# Mutating a helical minibinder against a Paludibacterium DUF3757 protein

The target was a DUF3757 domain-containing protein from Paludibacterium sp., or possibly one domain of it. The site combined strands and loops, with a hydrophobic patch bordered by charged side chains.

Target sequence: MVKVKIAWLTASLLTVMTPAWAGSSAHCPAIRDIKVRGMLYSARVDGGGKWLGIADAGSRGRVKTFDRAIIYPTEQPTGKAGDTRRLEDMPARFGKCSYNLEHGSVDLRFKPATQPVVFVSPRATASWQKETGAFDFRYFQCRQADPTACLFVYTD

Starting binder, 84 residues: MSEEEKEYVQAYLDYMRRALNDFLDKLIENPDADVDLDDIREQAKSDFASKNPLPPNPSPELRARLDEIDREFLSTLKDIAEEL

The predicted pose of the binder on its target:
């Protein structure tokens, strides 16, 4: 005669609901999702956002490979005493998703479905690397073979 | 066409492609803007012309190339508007 009793875990279910922070995410469009009409390259985003770019003079043809994504922090931490902010914690402007064409290249810009938005600087990872450009300006670059690996976050 | 005319055509093409990208950037920044596509085209042409005088004795080939670039510019503006 064996009886198994399930112990009641009546520990308080009044645990604080963590606030749901509603952020949005996107990634550079997959090559197969890019449509071409004349010099206009475009892709749709679930939820109504769009990718658009105009090929430069002399650039044309179908999309061949992904080159990179770029995100620009809106502020540059100084590194002086008292400034402990990190580059990846900064608000950002989205730069571009760049693709190589049969001839030349195109840069796609992201249009969110609803404006205004604030982009978030990505964490430095295998996907996103910190870069130093002209005048010691620091930014983030994503050089992945798969553009959908270049994830970024923004808020409405 | 002369070398001067070829350089003029290339300068116009480069300018108009930059103007298209500038328009795209502005529209993404302010998607509620009320725009007139013909005004955008005419403004771009006027801006270029004010900085780049037409070569002397323009050939028919030059004029045809400029008209072609003009038509392509307007067609692309319409394509952008349809995507948005």
């Amino acid at each position: 005669m064996v009886k198994v009793k399930i112990a009641w875990l009546t520990a308080s279910l009044l645990t604080v609901m963590t606030p749901a922070w509603a952020g949005s995410s996107a990634h550079c469009p997959a090559i197969r999702d890019i449509k071409v009409r004349g010099m206009l390259y475009s892709a749709r985003v679930d939820g109504g956002g769009k990718w658009l770019g105009i090929a430069d003079a002399g650039s044309r043809g179908r999309v061949k490979t992904f080159d990179r994504a770029i995100i620009y922090p809106t502020e540059q931490p100084t590194g002086k005493a008292g400034d402990t902010r990190r580059l990846e914690d900064m608000p950002a402007r989205f730069g571009k998703c760049s693709y190589n064409l049969e001839h030349g290249s195109v840069d796609l810009r992201f249009k969110p479905a609803t404006q205004p938005v604030v982009f978030v600087s990505p964490r430095a990872t295998a996907s996103w690397q910190k870069e130093t450009g002209a005048f010691d300006f620091r930014y983030f670059q994503c050089r992945q073979a798969d553009p959908t690996a270049c994830l970024f976050v923004y808020t409405d | 066409m002369s070398e001067e005319e070829k350089e003029y055509v290339q300068a116009y093409l480069d300018y108009m492609r930059r103007a298209l990208n500038d328009f795209l950037d502005k529209l993404i920044e302010n998607p509620d803007a009320d725009v007139d596509l013909d005004d955008i085209r005419e403004q771009a042409k006027s801006d270029f012309a004010s900085k780049n005088p037409l070569p002397p004795n323009p050939s028919p080939e030059l004029r045809a190339r400029l008209d072609e670039i003009d038509r392509e510019f307007l067609s692309t503006l319409k394509d952008i508007a349809e995507e948005l």

The binder's helix 1 ran from the target's M39 and A55–A57 loop, across I54 and L52, to R109 and K111. Helix 3 lay against the target's R37, M39, L40, I54 and K50.

All structures and binding effects here came from model predictions, and experiments might show something different. Each round added binder mutations to the parent, meaning the best design so far, and was compared with it.

## Helix 3 and the neighboring position 21

Round 1, I80R/L84W, was predicted to destabilize the complex severely. The binder's I80 had rested on target L40 and I54, and its L84 on L52 and K111, but the variant could not be placed reliably. A charge on the hydrophobic patch, the bulky tryptophan, or both may have been responsible.

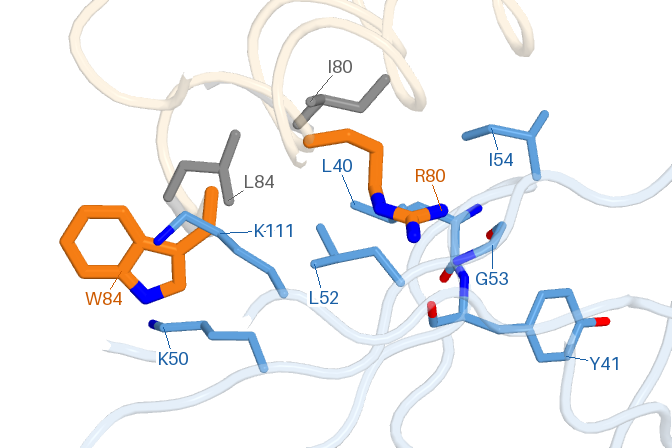
I80R and L84W superposed on the parent's pose near target L40, L52, I54 and K111, with old side chains gray, new ones orange and target residues blue. Only one of the repeated predictions is pictured each time, with dashes for its possible hydrogen bonds; only those that persist from model to model count as bonds in the text.

In round 2, N21M/D79Q was predicted to destabilize the complex. Methionine still touched target I54 but lost asparagine's hydrogen bond to R109. Glutamine stayed against target R37 without aspartate's salt bridge. The binder's L20 gained contact with target M39, which apparently did not make up for the lost polar interactions.

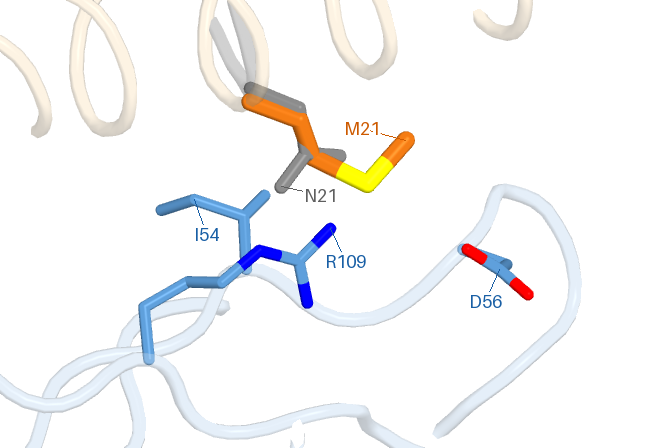
N21M beside target I54, D56 and R109.

P31Y/D79E, in round 3, also gave a less stable predicted complex. Tyrosine lost proline's contact with target Q115. Glutamate kept the negative charge but no longer formed a salt bridge with target R37, and the binder's E82 lost its bridge too, while contacts around target A57 rearranged. Keeping a charge evidently did not guarantee the geometry for pairing.

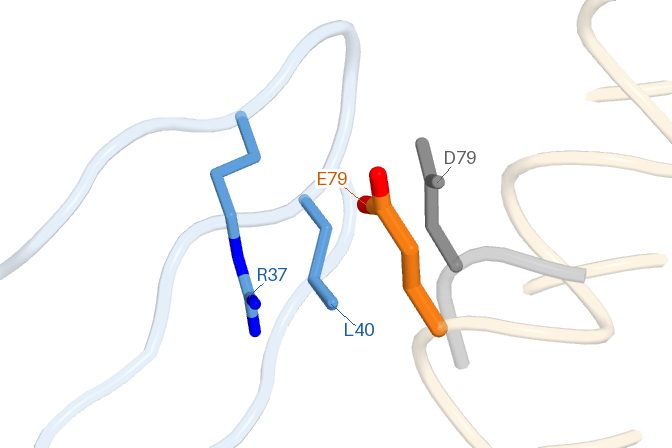
D79E with target R37 and L40.

Round 4 tried N21F/D79E, and predicted stability fell sharply. No dependable pose emerged to replace the parent's links to target R109 and R37. D79E had been part of a milder loss in round 3, so the rigid ring beside target I54 was a suspect, though it was never tested alone.

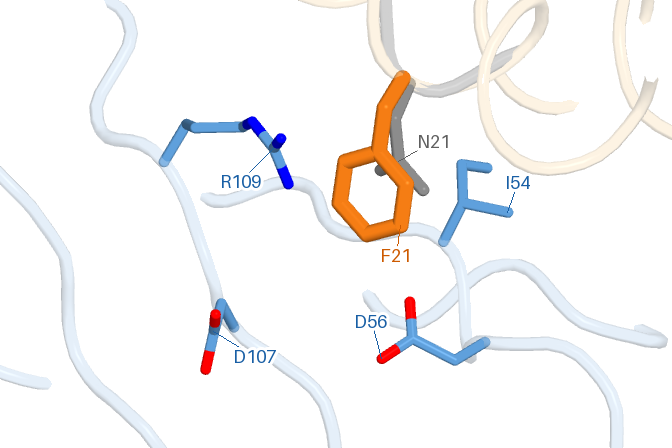
N21F overlaid on the parent's pose, with target I54, D56, D107 and R109.

## Helix 1 across the loop and hydrophobic patch

For round 5, R17L/D79I, predicted stability was essentially unchanged, and the parent stayed. Leucine retained contact with target M39, D56 and A57 while losing arginine's hydrogen bonds to the A55 and D56 backbone. Isoleucine gave up the salt bridge but lay against target R37 and L40. Nonpolar contact may have compensated for the missing polar bonds.

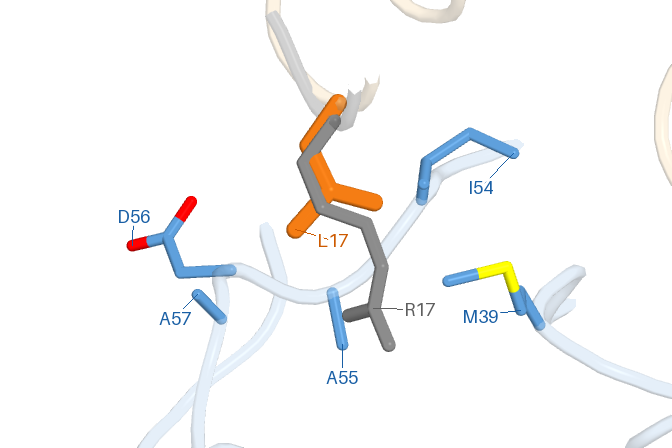
R17L against target M39, I54, A55, D56 and A57.

The mutations of round 6, L24D/I28H/I80V, were predicted to be strongly destabilizing. In the parent, L24 covered target L52, G53 and R109, I28 met R109 and K111, and I80 met L40 and I54. The variant's binding mode was unresolved. Burying aspartate is generally costly, but all three mutations reduced hydrophobic character and could have shared the blame.

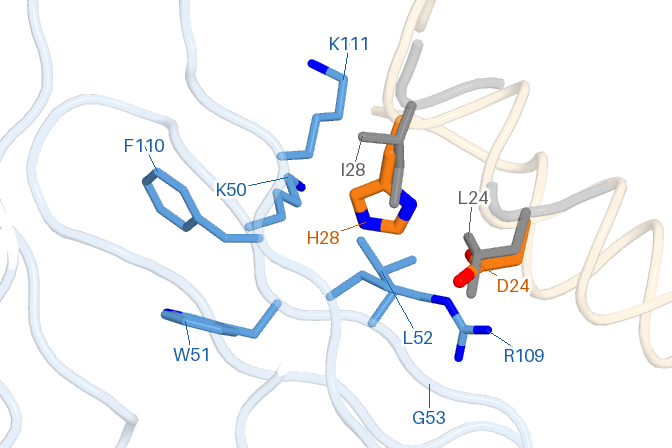
L24D and I28H mapped onto the parent's pose near target L52, G53, R109 and K111.

Round 7 combined L20V/L24W/E83Q, with a large predicted destabilization. Again there was no trustworthy pose. The mutations shortened the side chain on target I54, enlarged the one over L52 and G53, and removed a charge paired with R37. Together with round 6, this suggested that position 24 might need a nonpolar side chain of moderate size.

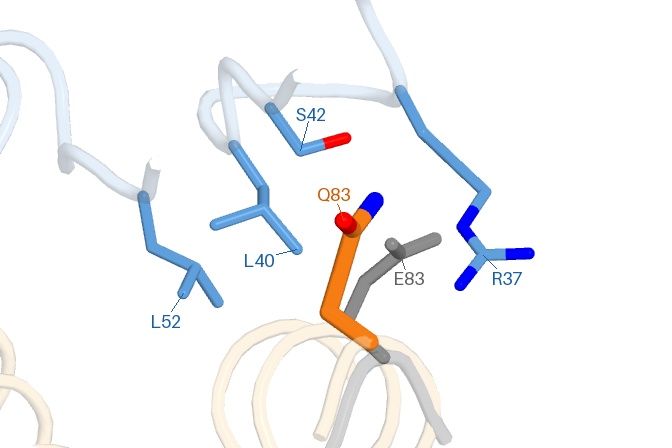
E83Q superposed on the parent's pose near target R37, L40, S42 and L52.

## The D56 loop and the binder's C terminus

Round 8, N21R/L84I, was predicted to stabilize the complex and became the parent. Arginine kept the contact with target I54 and traded the hydrogen bond to R109 for a salt bridge with D56. Its long chain plausibly suited a spot with a hydrophobic residue next to an acid. Isoleucine retained target K111 but left L52, and the binder's L20 reached target M39. Neither mutation's share could be separated.

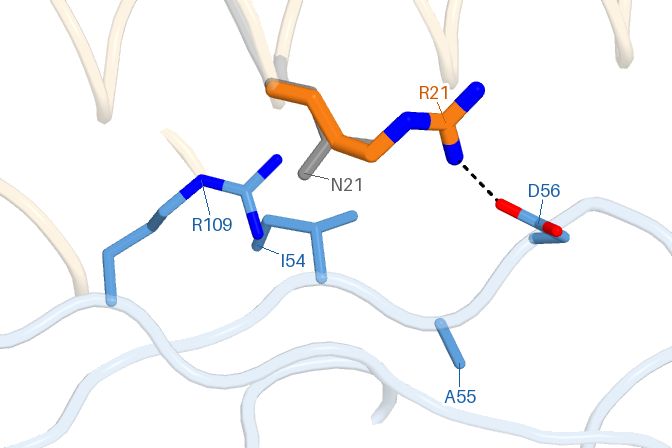
N21R among target I54, A55, D56 and R109.

With R17I/E83A in round 9, the complex was predicted to be more stable, and both mutations were carried forward. Isoleucine lost the hydrogen bonds to the target loop but contacted M39, I54 and A57, while the binder's R21 gained a hydrogen bond to the I54 backbone. Alanine gave up salt bridges with target R37 and K50 and contact with L52, keeping only a backbone hydrogen bond to K50. Exposed salt bridges often contribute little, so a better fit at the loop may have outweighed them.

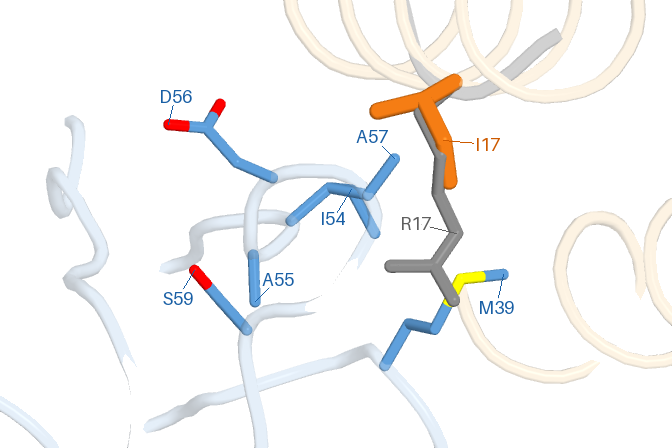
R17I near target M39, I54, A55, D56 and A57.

## The rim around R37 and K111

Q10R/E82I made no appreciable difference to predicted stability in round 10, and was not kept. The binder's Q10 had only grazed target A57, and E82 had formed a salt bridge with target R37. Neither replacement held a lasting contact, suggesting that this bridge was dispensable.

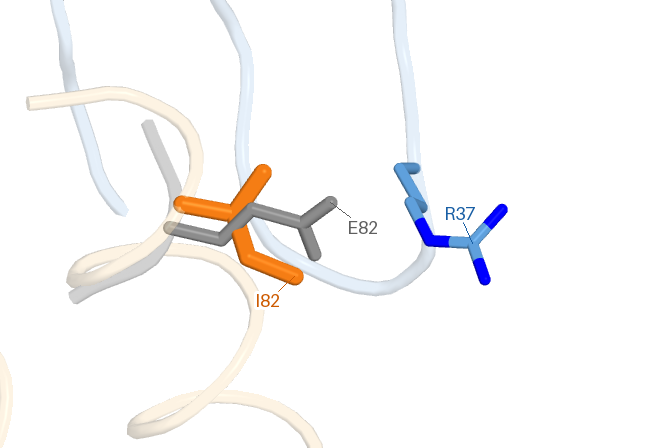
E82I and target R37.

Round 11, I28F/A83I, was predicted to destabilize the complex greatly. Phenylalanine added target L52 to its R109 and K111 contacts but lost the backbone hydrogen bond to Q115. Isoleucine met target L40, K50 and L52, losing the backbone bond to K50. The binder's L24 also left target G53, and P31 left K111. The larger side chains may have propped the binder away from its close fit.

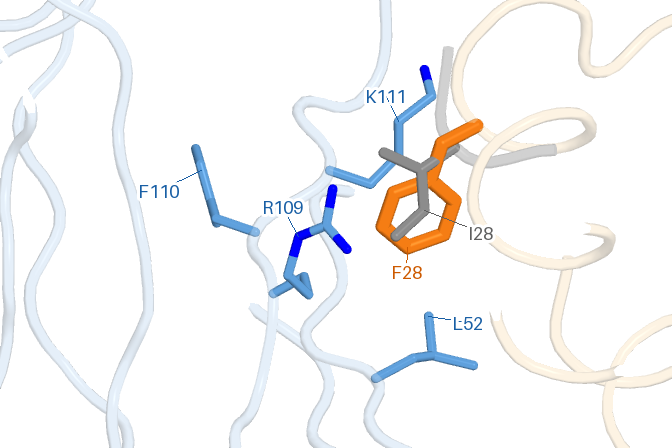
I28F against target L52, R109, F110 and K111.

A steep loss of predicted stability followed Q10N/L13P/D79P in round 12. Neither position 10 nor 13 held contact with target A57, and P79 touched target R37 without a salt bridge. The binder's R21 also lost its hydrogen bond to the target's I54 backbone. Proline cannot donate a backbone hydrogen bond, so placing it in both binding helices probably distorted them.

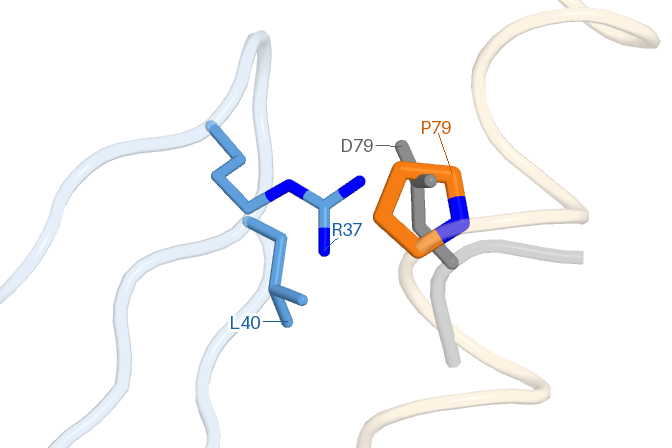
D79P beside target R37 and L40.

## Side chains surrounding I54

In round 13, L20I/E29K/I80L was predicted to be destabilizing. The binder's I20 still met target I54, and K29 lost only a glancing contact with Q115. Leucine at 80, however, touched target L40 instead of I54, and the binder's L24 lost G53. Even swaps between isomers could apparently disturb the fit, although the charge reversal might also have mattered.

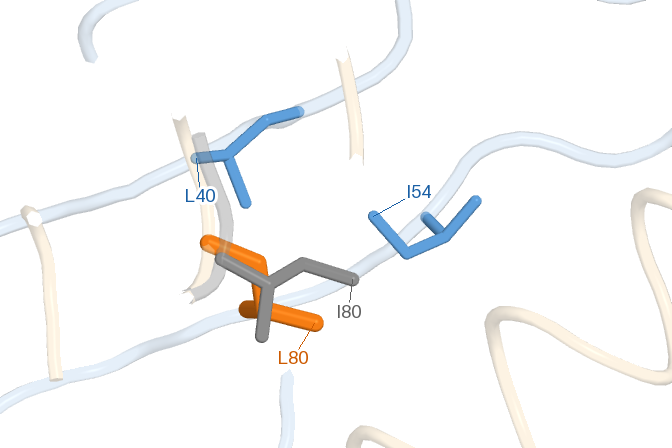
I80L with target L40 and I54.

Round 14 introduced I17T/R21K/L37R, which was predicted to stabilize the complex and became the new parent. Threonine contacted target M39, D56 and A57, leaving I54. Lysine kept the I54 contact and D56 salt bridge but lost arginine's backbone hydrogen bonds. The binder's L20 and L24 gained target M39 and I54, respectively, so the smaller side chains may have let helix 1 settle better. Binder position 37, in helix 2, had no steady contact before or after, leaving its role unexplained.

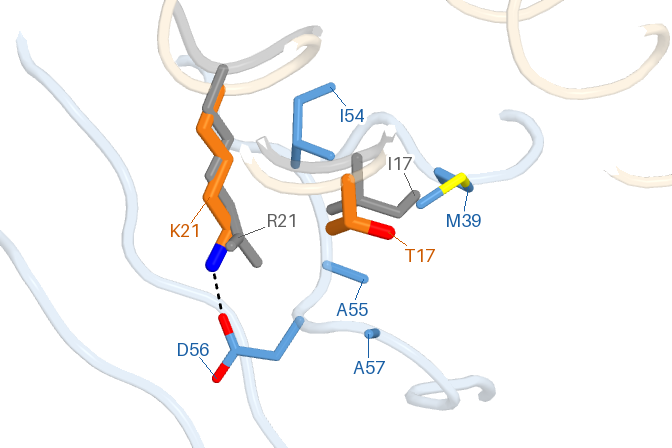
I17T and R21K near target M39, I54, A55, D56 and A57.

D79S/E82P, in round 15, produced a much less stable predicted complex. Both positions lost their salt bridges to target R37, and serine only brushed R37 and L40. The binder shifted, separating its I80 from target I54, T17 from A57 and P31 from K111. Since each bridge had been lost before without a net penalty, likelier causes were losing them together, reduced contact at 79, or proline in the helix.

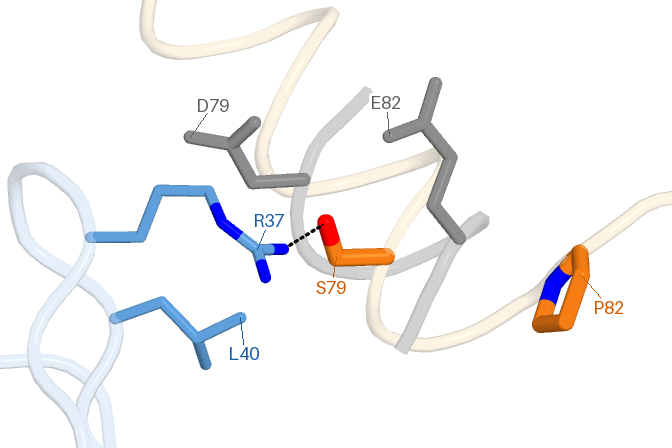
D79S and E82P beside target R37 and L40.

## Charges near D56 and A57

Round 16, K21E/I84F, was predicted to destabilize the complex. Glutamate still touched target I54 but put a negative charge near D56, replacing attraction with likely repulsion. Phenylalanine contacted target L52 as well as K111, but lost the backbone hydrogen bond to K50. Either change could have hurt.

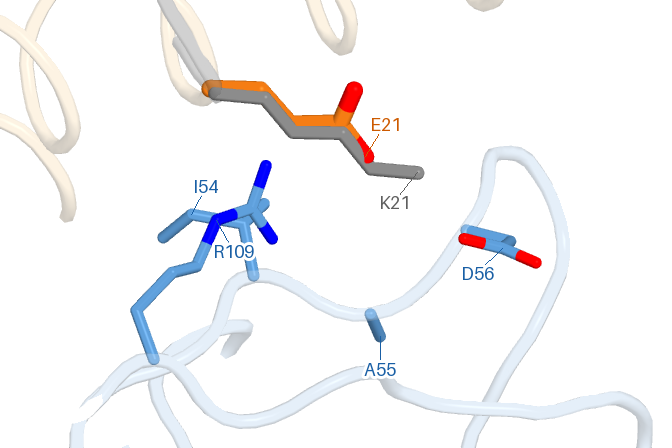
K21E among target I54, A55, D56 and R109.

Predicted stability also dropped with L13K/E72D/I80S in round 17. Lysine stayed against target A57, but the shorter aspartate no longer reached M39, and serine only skimmed the surface around I54 that isoleucine had covered. The binder's T76 and I84 picked up target I54 and L52, apparently without compensating for the lost coverage.

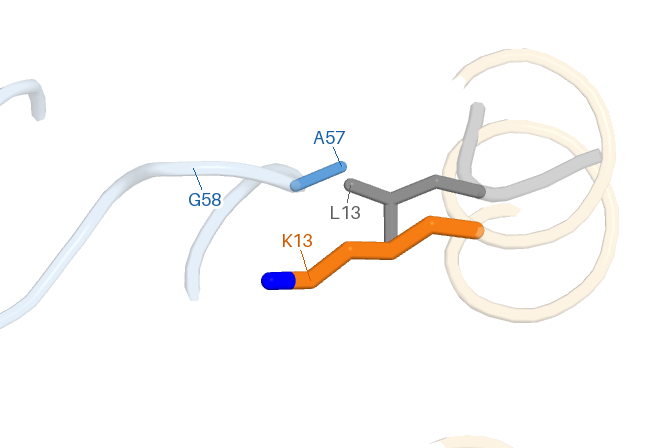
L13K next to target A57 and G58.

Round 18, K21V/E82Q, left predicted stability about the same, and the parent was retained. Valine kept the contact with target I54 without the D56 salt bridge, and glutamine barely reached target R37. A positive charge at 21 therefore seemed optional when a compact nonpolar group covered I54.

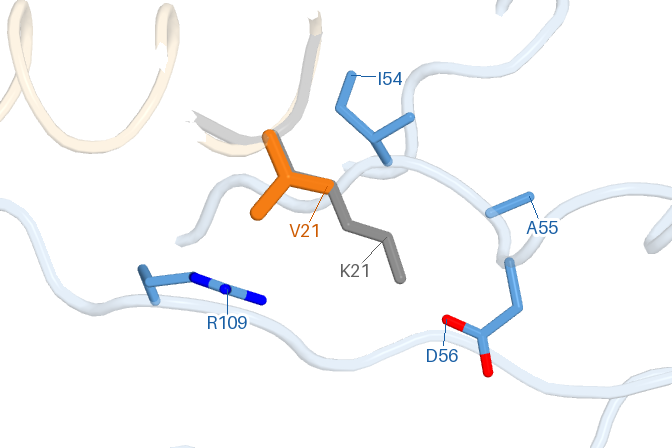
K21V near target I54, A55, D56 and R109.

## The resulting interface

The best design came from round 14 and differed from the start by R17T/N21K/L37R/E83A/L84I. It was predicted to form a far more stable complex than the starting binder, with a confidently modelled interface.

Final sequence: MSEEEKEYVQAYLDYMTRALKDFLDKLIENPDADVDRDDIREQAKSDFASKNPLPPNPSPELRARLDEIDREFLSTLKDIAEAI

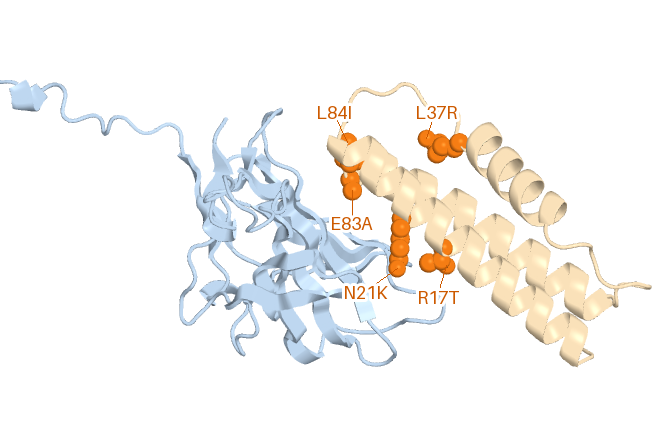
The whole final complex, with the target pale blue, the binder pale orange and side chains differing from the start as orange spheres.

Because mutations always came in groups, the preferences at single positions remained inferences. The predictions favored an aliphatic core of binder L20, L24, I28 and I80 over the target's L52, G53 and I54 and the adjoining M39, R109 and K111. Every variant that altered this core fared worse. Around it, the binder's D25 paired with target R109, L13 covered A57 and E72 reached M39.

At the target loop, the predictions favored threonine or isoleucine at binder position 17, and lysine or arginine at 21 to span I54 and D56, with valine tolerated there. Facing target R37, position 79 did best as aspartate or as an isoleucine that also reached L40, while the charge at 82 appeared optional. At the C terminus, A83 and I84 were favored, with their backbone bonded to target K50.

The predictions argued against proline in the binding helices, charged or small polar residues in the core, an acid facing target D56, and aromatic bulk at binder positions 21, 24, 28 or 84.